# Nanobody design review: a Copia-like N-terminal domain protein

The target was a retrotransposon Copia-like N-terminal domain-containing protein from Pentapetalae, possibly one domain of it.

Target sequence: MTGKEKTSPKFEDPNHPLYLHHSDHPGVVLVSQPLAEDNYSTWSRAMMMALRAKNKVGFVDGSLEKPGSSSADELQQWNRCNDMVKSWLLNSLSREIAPSVIYCDLALEIWALEIWVELKERF

Starting nanobody, numbered sequentially rather than by an antibody scheme: QVQLVESGGGLVQPGGSLRLSCAASGIPVELLIAGWYRQAPGKQRELVARSIISDYTYYADSVKGRFTISRDNDKSTVYLQMNSLKPEDTAVYYCNILAPDEPPFRLDRSWGQGTQVTVSS

Structure prediction before any mutation:
Amino acid sequence: MTGKEKTSPKFEDPNHPLYLHHSDHPGVVLVSQPLAEDNYSTWSRAMMMALRAKNKVGFVDGSLEKPGSSSADELQQWNRCNDMVKSWLLNSLSREIAPSVIYCDLALEIWALEIWVELKERF
Amino acid sequence: QVQLVESGGGLVQPGGSLRLSCAASGIPVELLIAGWYRQAPGKQRELVARSIISDYTYYADSVKGRFTISRDNDKSTVYLQMNSLKPEDTAVYYCNILAPDEPPFRLDRSWGQGTQVTVSS
Repeated sequence: MTGKEKTSPKFEDPNHPLYLHHSDHPGVVLVSQPLAEDNYSTWSRAMMMALRAKNKVGFVDGSLEKPGSSSADELQQWNRCNDMVKSWLLNSLSREIAPSVIYCDLALEIWALEIWVELKERF
Repeated sequence: QVQLVESGGGLVQPGGSLRLSCAASGIPVELLIAGWYRQAPGKQRELVARSIISDYTYYADSVKGRFTISRDNDKSTVYLQMNSLKPEDTAVYYCNILAPDEPPFRLDRSWGQGTQVTVSS
């Protein structure tokens, strides 16, 4: 009942939001054209499509909240997923943009900063 | 150094409405990520609503359709319109703002002091 470790098998369900496929790794490049000064609309669509295919949109749209410390195994897996999505976002940025977001703790923060930068450039 | 002041809480009957405000004071700040959290006595703080810039919003299932987060970037202020209030919405409500700082960007996360919402007859 409650004496068993119950964390690893549920994260192996492909439909679970914290699932990571064995081919997922920090070096993967998800979009063919890095985010640059003039292609935000195209980049954001391509990145969102890729994240949706990996069931990871919740890490950038704010719908998947970081678990509290009382669920240590879920928190650990959440952190792994967040770090994975962060790496995919960083790999998709041009060298001009990447330094501005390297210190973000959350993938959500990188996503939000890129929206903010785009809006500032239009005004 | 962002200081946040929540207001608009109070005592309201079930089915009533309240509008919470959270104003950033001092120098104007960009509202990158803004959220409302709540904490009932003896419970952990939980996310109620989140706004990421103006395009993305999230609501907890327990408040979806009843609560609306909004923001006024010119006033560095975040709002939570709470309609159809229920006794289970009783809690201290906190706002949280993440704002960009200087380049390379550091992100300043700020919490307010909280405002009490009590829903009872």

The site centred on a largely hydrophobic helical surface comprising target L108, E109, A112, L113, I115 and W116. All three binder CDRs met this surface. CDR2 and the framework also reached the target loop from D61 to E65, while CDR3 extended toward target S100.

All structures and outcomes were computed, not measured, with each effect taken from a comparison of predicted interfaces. Each candidate was built on and judged against the reference, the best design up to that point.

## 1. I33F and L107I

Swapping I33F in CDR1 and L107I in CDR3 ranked far worse than the start. I33 had rested against target L108, E109 and A112, and L107 against target C104 and E109. The candidate could not be placed reliably. The larger ring may have crowded the helix, but the two effects were not separable.

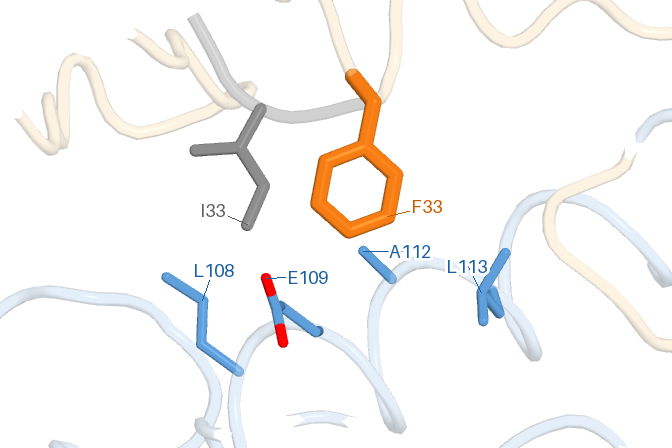
I33F beside target L108, E109, A112 and L113, with the old side chain gray, the new one orange and target residues blue. Here and below, any dashes link polar atoms that lie close in one sampled model; only those that persist from model to model count as bonds in the text.

## 2. D55S

With D55S in CDR2, predicted affinity increased. The aspartate had made no consistent contact, whereas serine grazed target I115, and binder R106 gained packing against target Y103. Removing a charge beside a hydrophobic patch may have helped. This candidate became the reference.

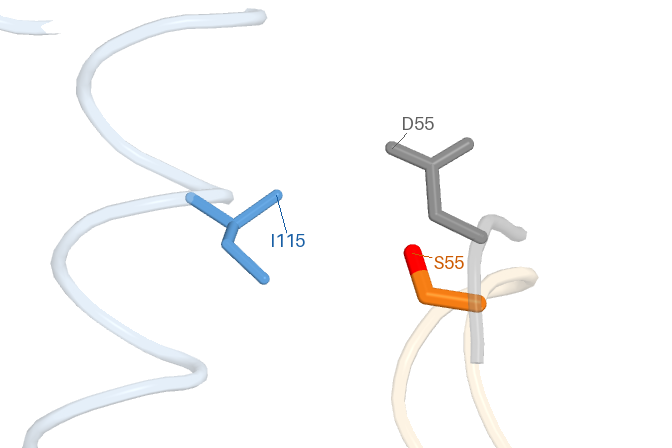
D55S beside target I115.

## 3. P104T and F105G

The CDR3 pair P104T and F105G ranked far worse. P104 had lain against target S100 and Y103, while F105 had packed against target S100, L113 and V117 and shared a backbone hydrogen bond with that serine. Threonine held no lasting contact, glycine only brushed target S100 and L113, and binder I53 lost target W116. Lost aromatic packing and a looser loop were both plausible causes.

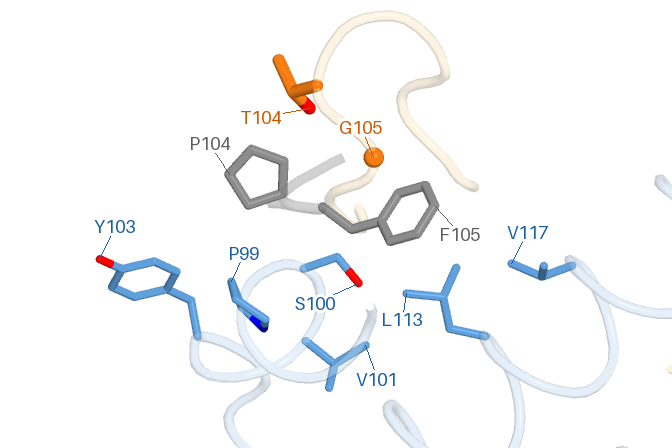
P104T and F105G with target P99, S100, V101, Y103, L113 and V117.

## 4. I53L

I53L in CDR2 sharply decreased predicted affinity. Isoleucine had contacted target A112, I115, W116 and L119, and with leucine no dependable binding arrangement emerged. Since the two match in size and are both hydrophobic, the position of the branch probably mattered.

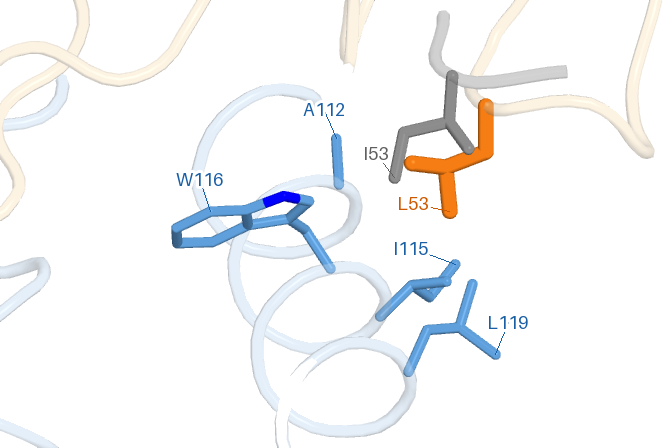
I53L among target A112, I115, W116 and L119.

## 5. E30D

The candidate carrying E30D in CDR1 ranked far worse. Glutamate had leaned on target W116. Aspartate kept the charge on a chain one carbon shorter, but the modelled complex was too uncertain to show what that did to the contact.

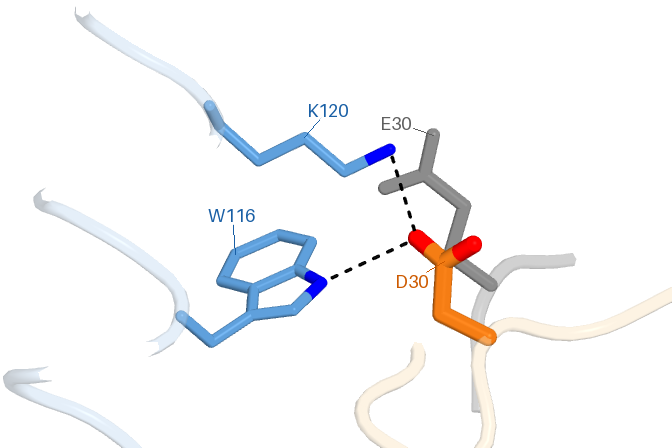
E30D near target W116 and K120.

## 6. I52V and I53L

Combining I52V and I53L in CDR2 brought a large decrease in predicted affinity. I52 had touched target D61, L108 and A112, next to the patch covered by binder I53. No trustworthy pose remained. I53L alone had already done the same, so this said little about valine.

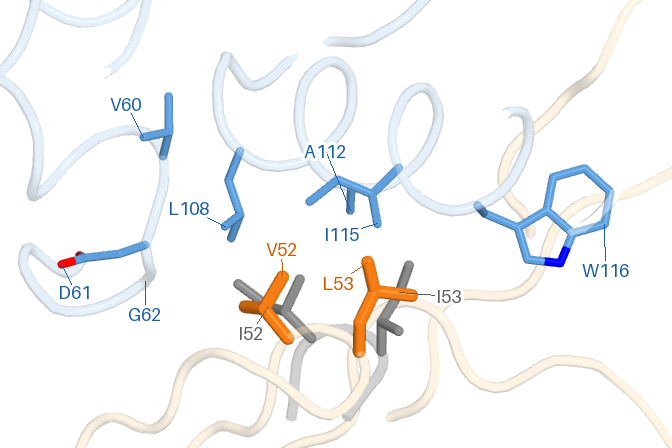
I52V and I53L with target residues including D61, L108, A112, I115 and W116.

## 7. L32F

L32F in CDR1 ranked far worse. Leucine had nestled among target A112, L113 and W116, and the new candidate's placement was unresolved. A broad, rigid ring may not have fitted a space that suited a branched aliphatic chain.

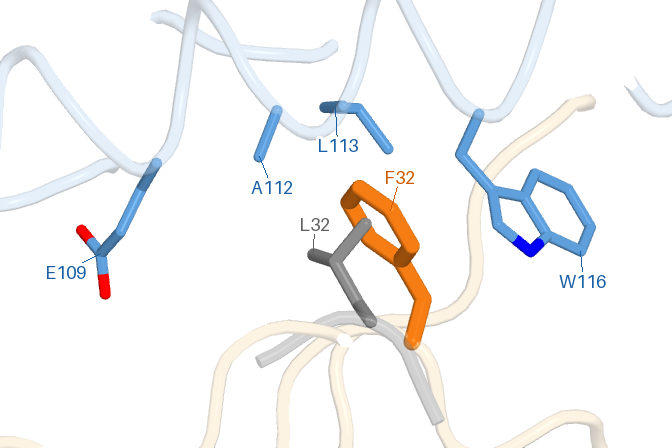
L32F beside target E109, A112, L113 and W116.

## 8. L32G and L98E

When L32G in CDR1 accompanied L98E in CDR3, predicted affinity decreased steeply. No reliable complex was predicted. Glycine removed the side chain that had met target A112, L113 and W116, while glutamate put a like charge where L98 had touched target E109. Either could have been responsible.

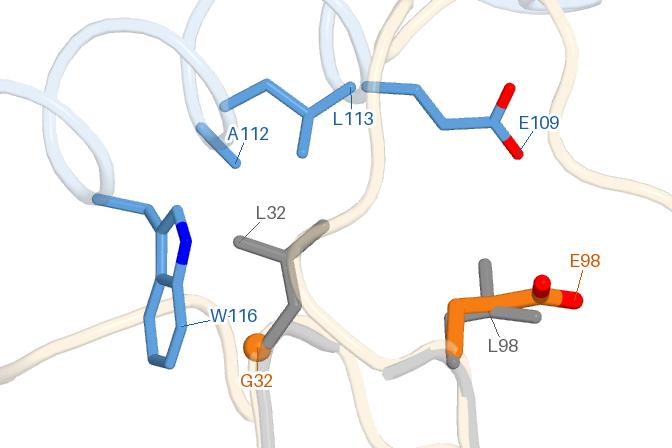
L32G and L98E laid onto the earlier design's pose, with target E109, A112, L113 and W116.

## 9. E30D and R109Y

E30D together with R109Y in CDR3 ranked better. D30 formed a hydrogen bond to target W116 in place of glutamate's packing. Binder R109 had made salt bridges to target D105 and E109, whereas tyrosine only skimmed the latter.

E30D alone had ranked far worse on the same reference, so tyrosine evidently helped when D30 was present. The contacts did not explain why, and R109Y was not tested alone. Both swaps were carried forward.

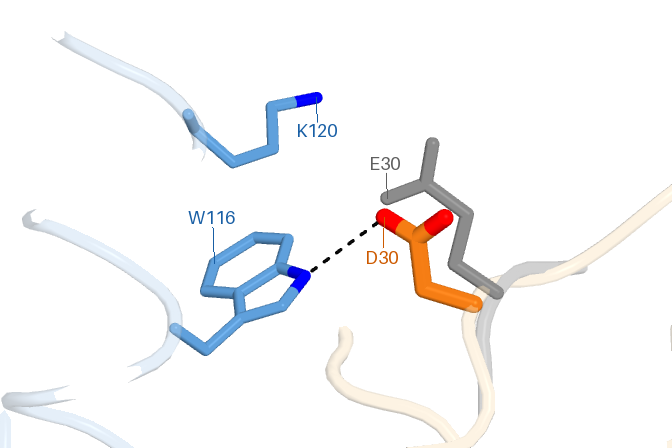
E30D with target W116 and K120.

## 10. I52V

On its own, I52V in CDR2 increased predicted affinity. The smaller valine kept target L108 but gave up target D61 and A112. Meanwhile, binder framework residue Y37 gained a hydrogen bond to target E65, and binder R50 gained packing against target G62. Trimming the side chain may have let the nanobody settle against that loop. V52 joined the reference.

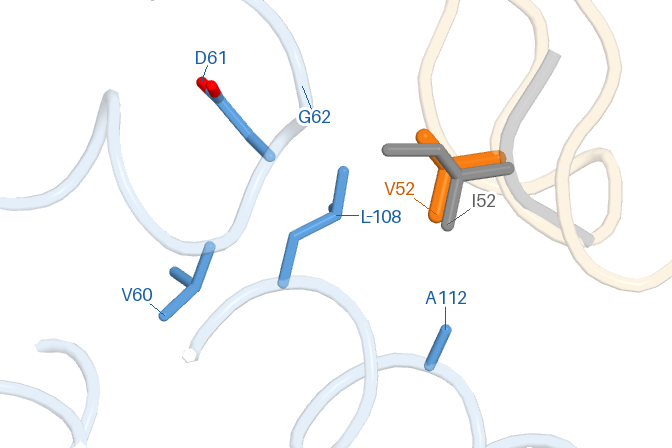
I52V with target V60, D61, G62, L108 and A112.

## 11. I53L

Repeated on the updated reference, I53L again ranked far worse. Isoleucine had contacted target I115 and W116, while leucine met target A112 and I115. Binder Y37 and Y56 lost their hydrogen bonds to target E65 and W111, respectively, and binder V52 left target L108. New packing by binder Y58, P104 and F105 did not compensate, suggesting that the altered branching shifted the wider interface unfavorably.

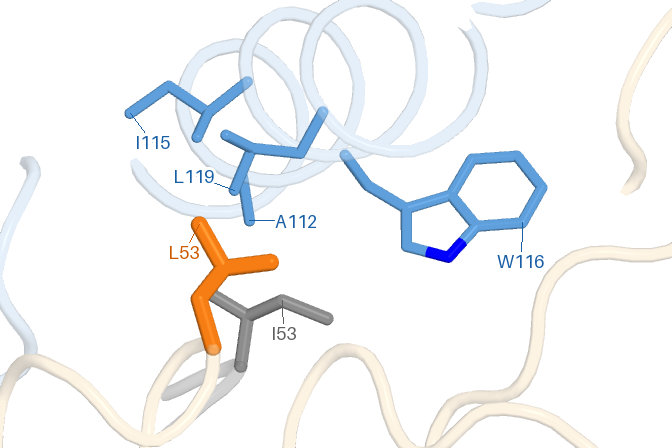
I53L beside target A112, I115, W116 and L119.

## 12. I33V and E102R

Pairing I33V in CDR1 with E102R in CDR3 greatly decreased predicted affinity. Valine retained target L108 but no longer reached target E109 or A112. Binder position 102 had no stable contact before or after. Reduced helix packing offered one explanation, although the charge reversal could also have contributed.

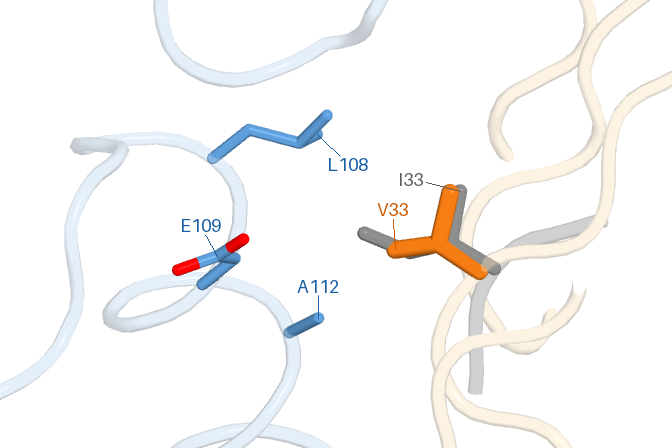
I33V with target L108, E109 and A112.

## 13. L32D

L32D in CDR1 ranked far worse. Leucine's packing against target A112, L113 and W116 gave way to an uncertain pose. Burying a carboxylate there would probably be costly, and the earlier phenylalanine result suggested a need for leucine's shape as well as its hydrophobicity.

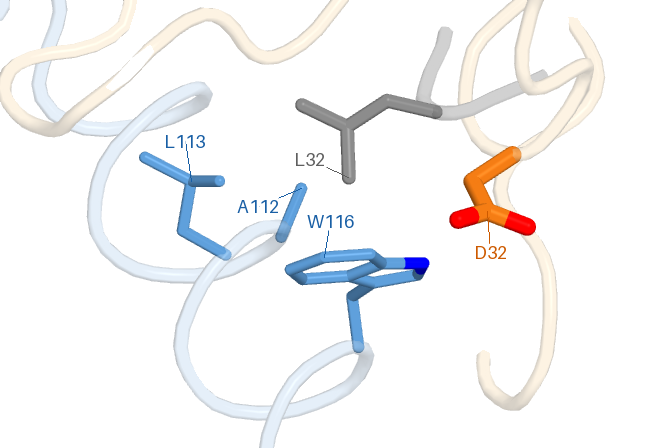
L32D laid onto the earlier design's pose, with target A112, L113 and W116.

## 14. F105R

After F105R in CDR3, predicted affinity decreased sharply. Phenylalanine had packed against target S100, L113 and W116, with a backbone hydrogen bond to the serine. Arginine sustained none of this. Binder D30 also lost its bond to target W116, and binder P103 and P104 lost target S100 and Y103, respectively. The ring probably anchored the loop in a way a flexible, charged chain could not.

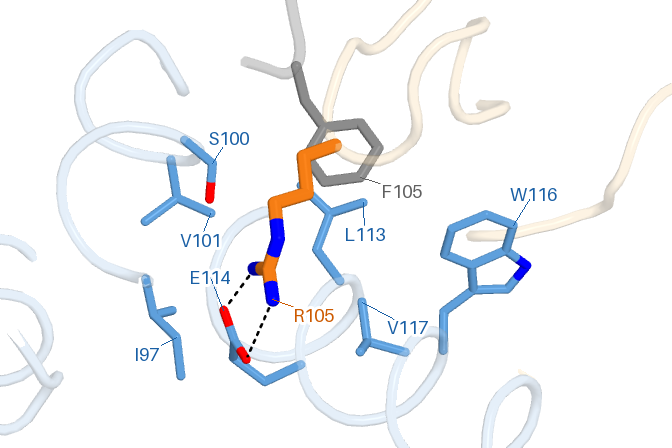
F105R with target residues including S100, L113, W116 and V117.

## 15. A34S and F105R

A34S in CDR1 combined with F105R ranked worse. Neither alanine nor serine engaged the target consistently. Arginine lightly touched target S100 and Y103 without phenylalanine's backbone bond, and binder P103 and P104 both lost target S100. The drop was milder than with F105R alone, so A34S may have softened it indirectly.

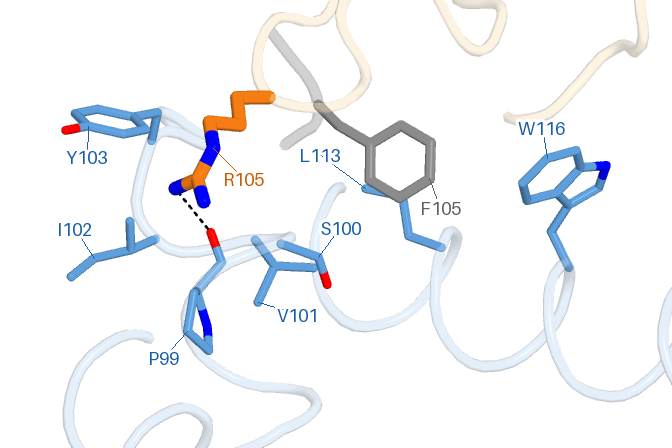
F105R with target residues including S100, Y103, L113 and W116.

## 16. P100V

P100V in CDR3 decreased predicted affinity. Valine met target W116 as proline had, but binder P103 lost target S100, and binder P104 lost target S100 and Y103. Added packing by binder I53, Y58 and F105 did not offset this. Proline's rigidity may have positioned the rest of the loop.

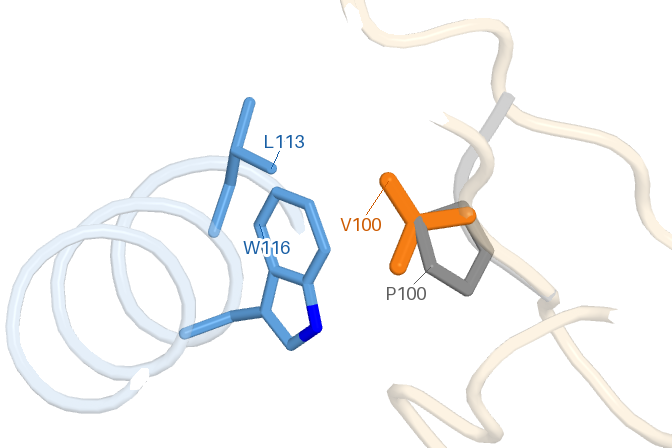
P100V beside target L113 and W116.

## The resulting design

Candidate 10 was the best overall, carrying E30D, I52V, D55S and R109Y. It ranked far better than the start, and its interface was predicted with confidence.

Final sequence: QVQLVESGGGLVQPGGSLRLSCAASGIPVDLLIAGWYRQAPGKQRELVARSVISSYTYYADSVKGRFTISRDNDKSTVYLQMNSLKPEDTAVYYCNILAPDEPPFRLDYSWGQGTQVTVSS

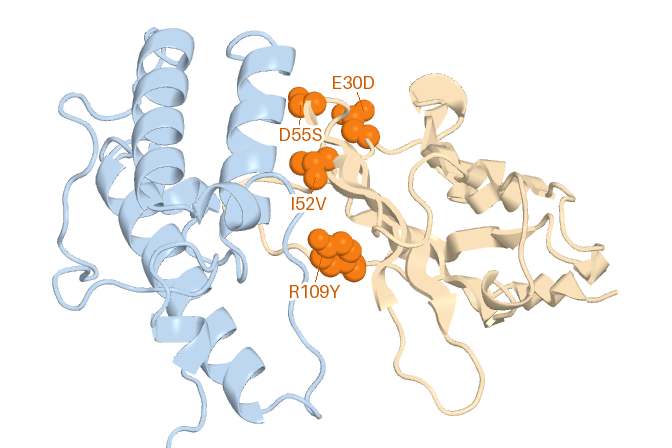
The final complex, with the target pale blue, the binder pale orange and side chains that differ from the start as orange spheres.

## What the predictions favored

The predictions favored closely fitting aliphatic side chains on the target surface from L108 to W116: binder L32, I33 and I53, with the smaller V52 alongside. In CDR3 they favored aromatic F105 against target S100, L113 and W116, supported by binder P100 and P104. Evidence for I33 and P104 came only from paired swaps.

Around this core, the preferred design had a small, neutral S55 and paired D30 with Y109. Its polar contacts joined binder D30 to target W116, binder Y56 to target W111, and binder Y37 and R50 to target E65, although Y37, R50 and Y56 were never varied.

In the binder, the predictions argued against a ring or an acid at position 32, leucine at 53, valine at 100, arginine at 105, and D30 without Y109. Even conservative swaps could be costly here, so matching the shape of the target's helical surface appeared to matter alongside hydrophobicity.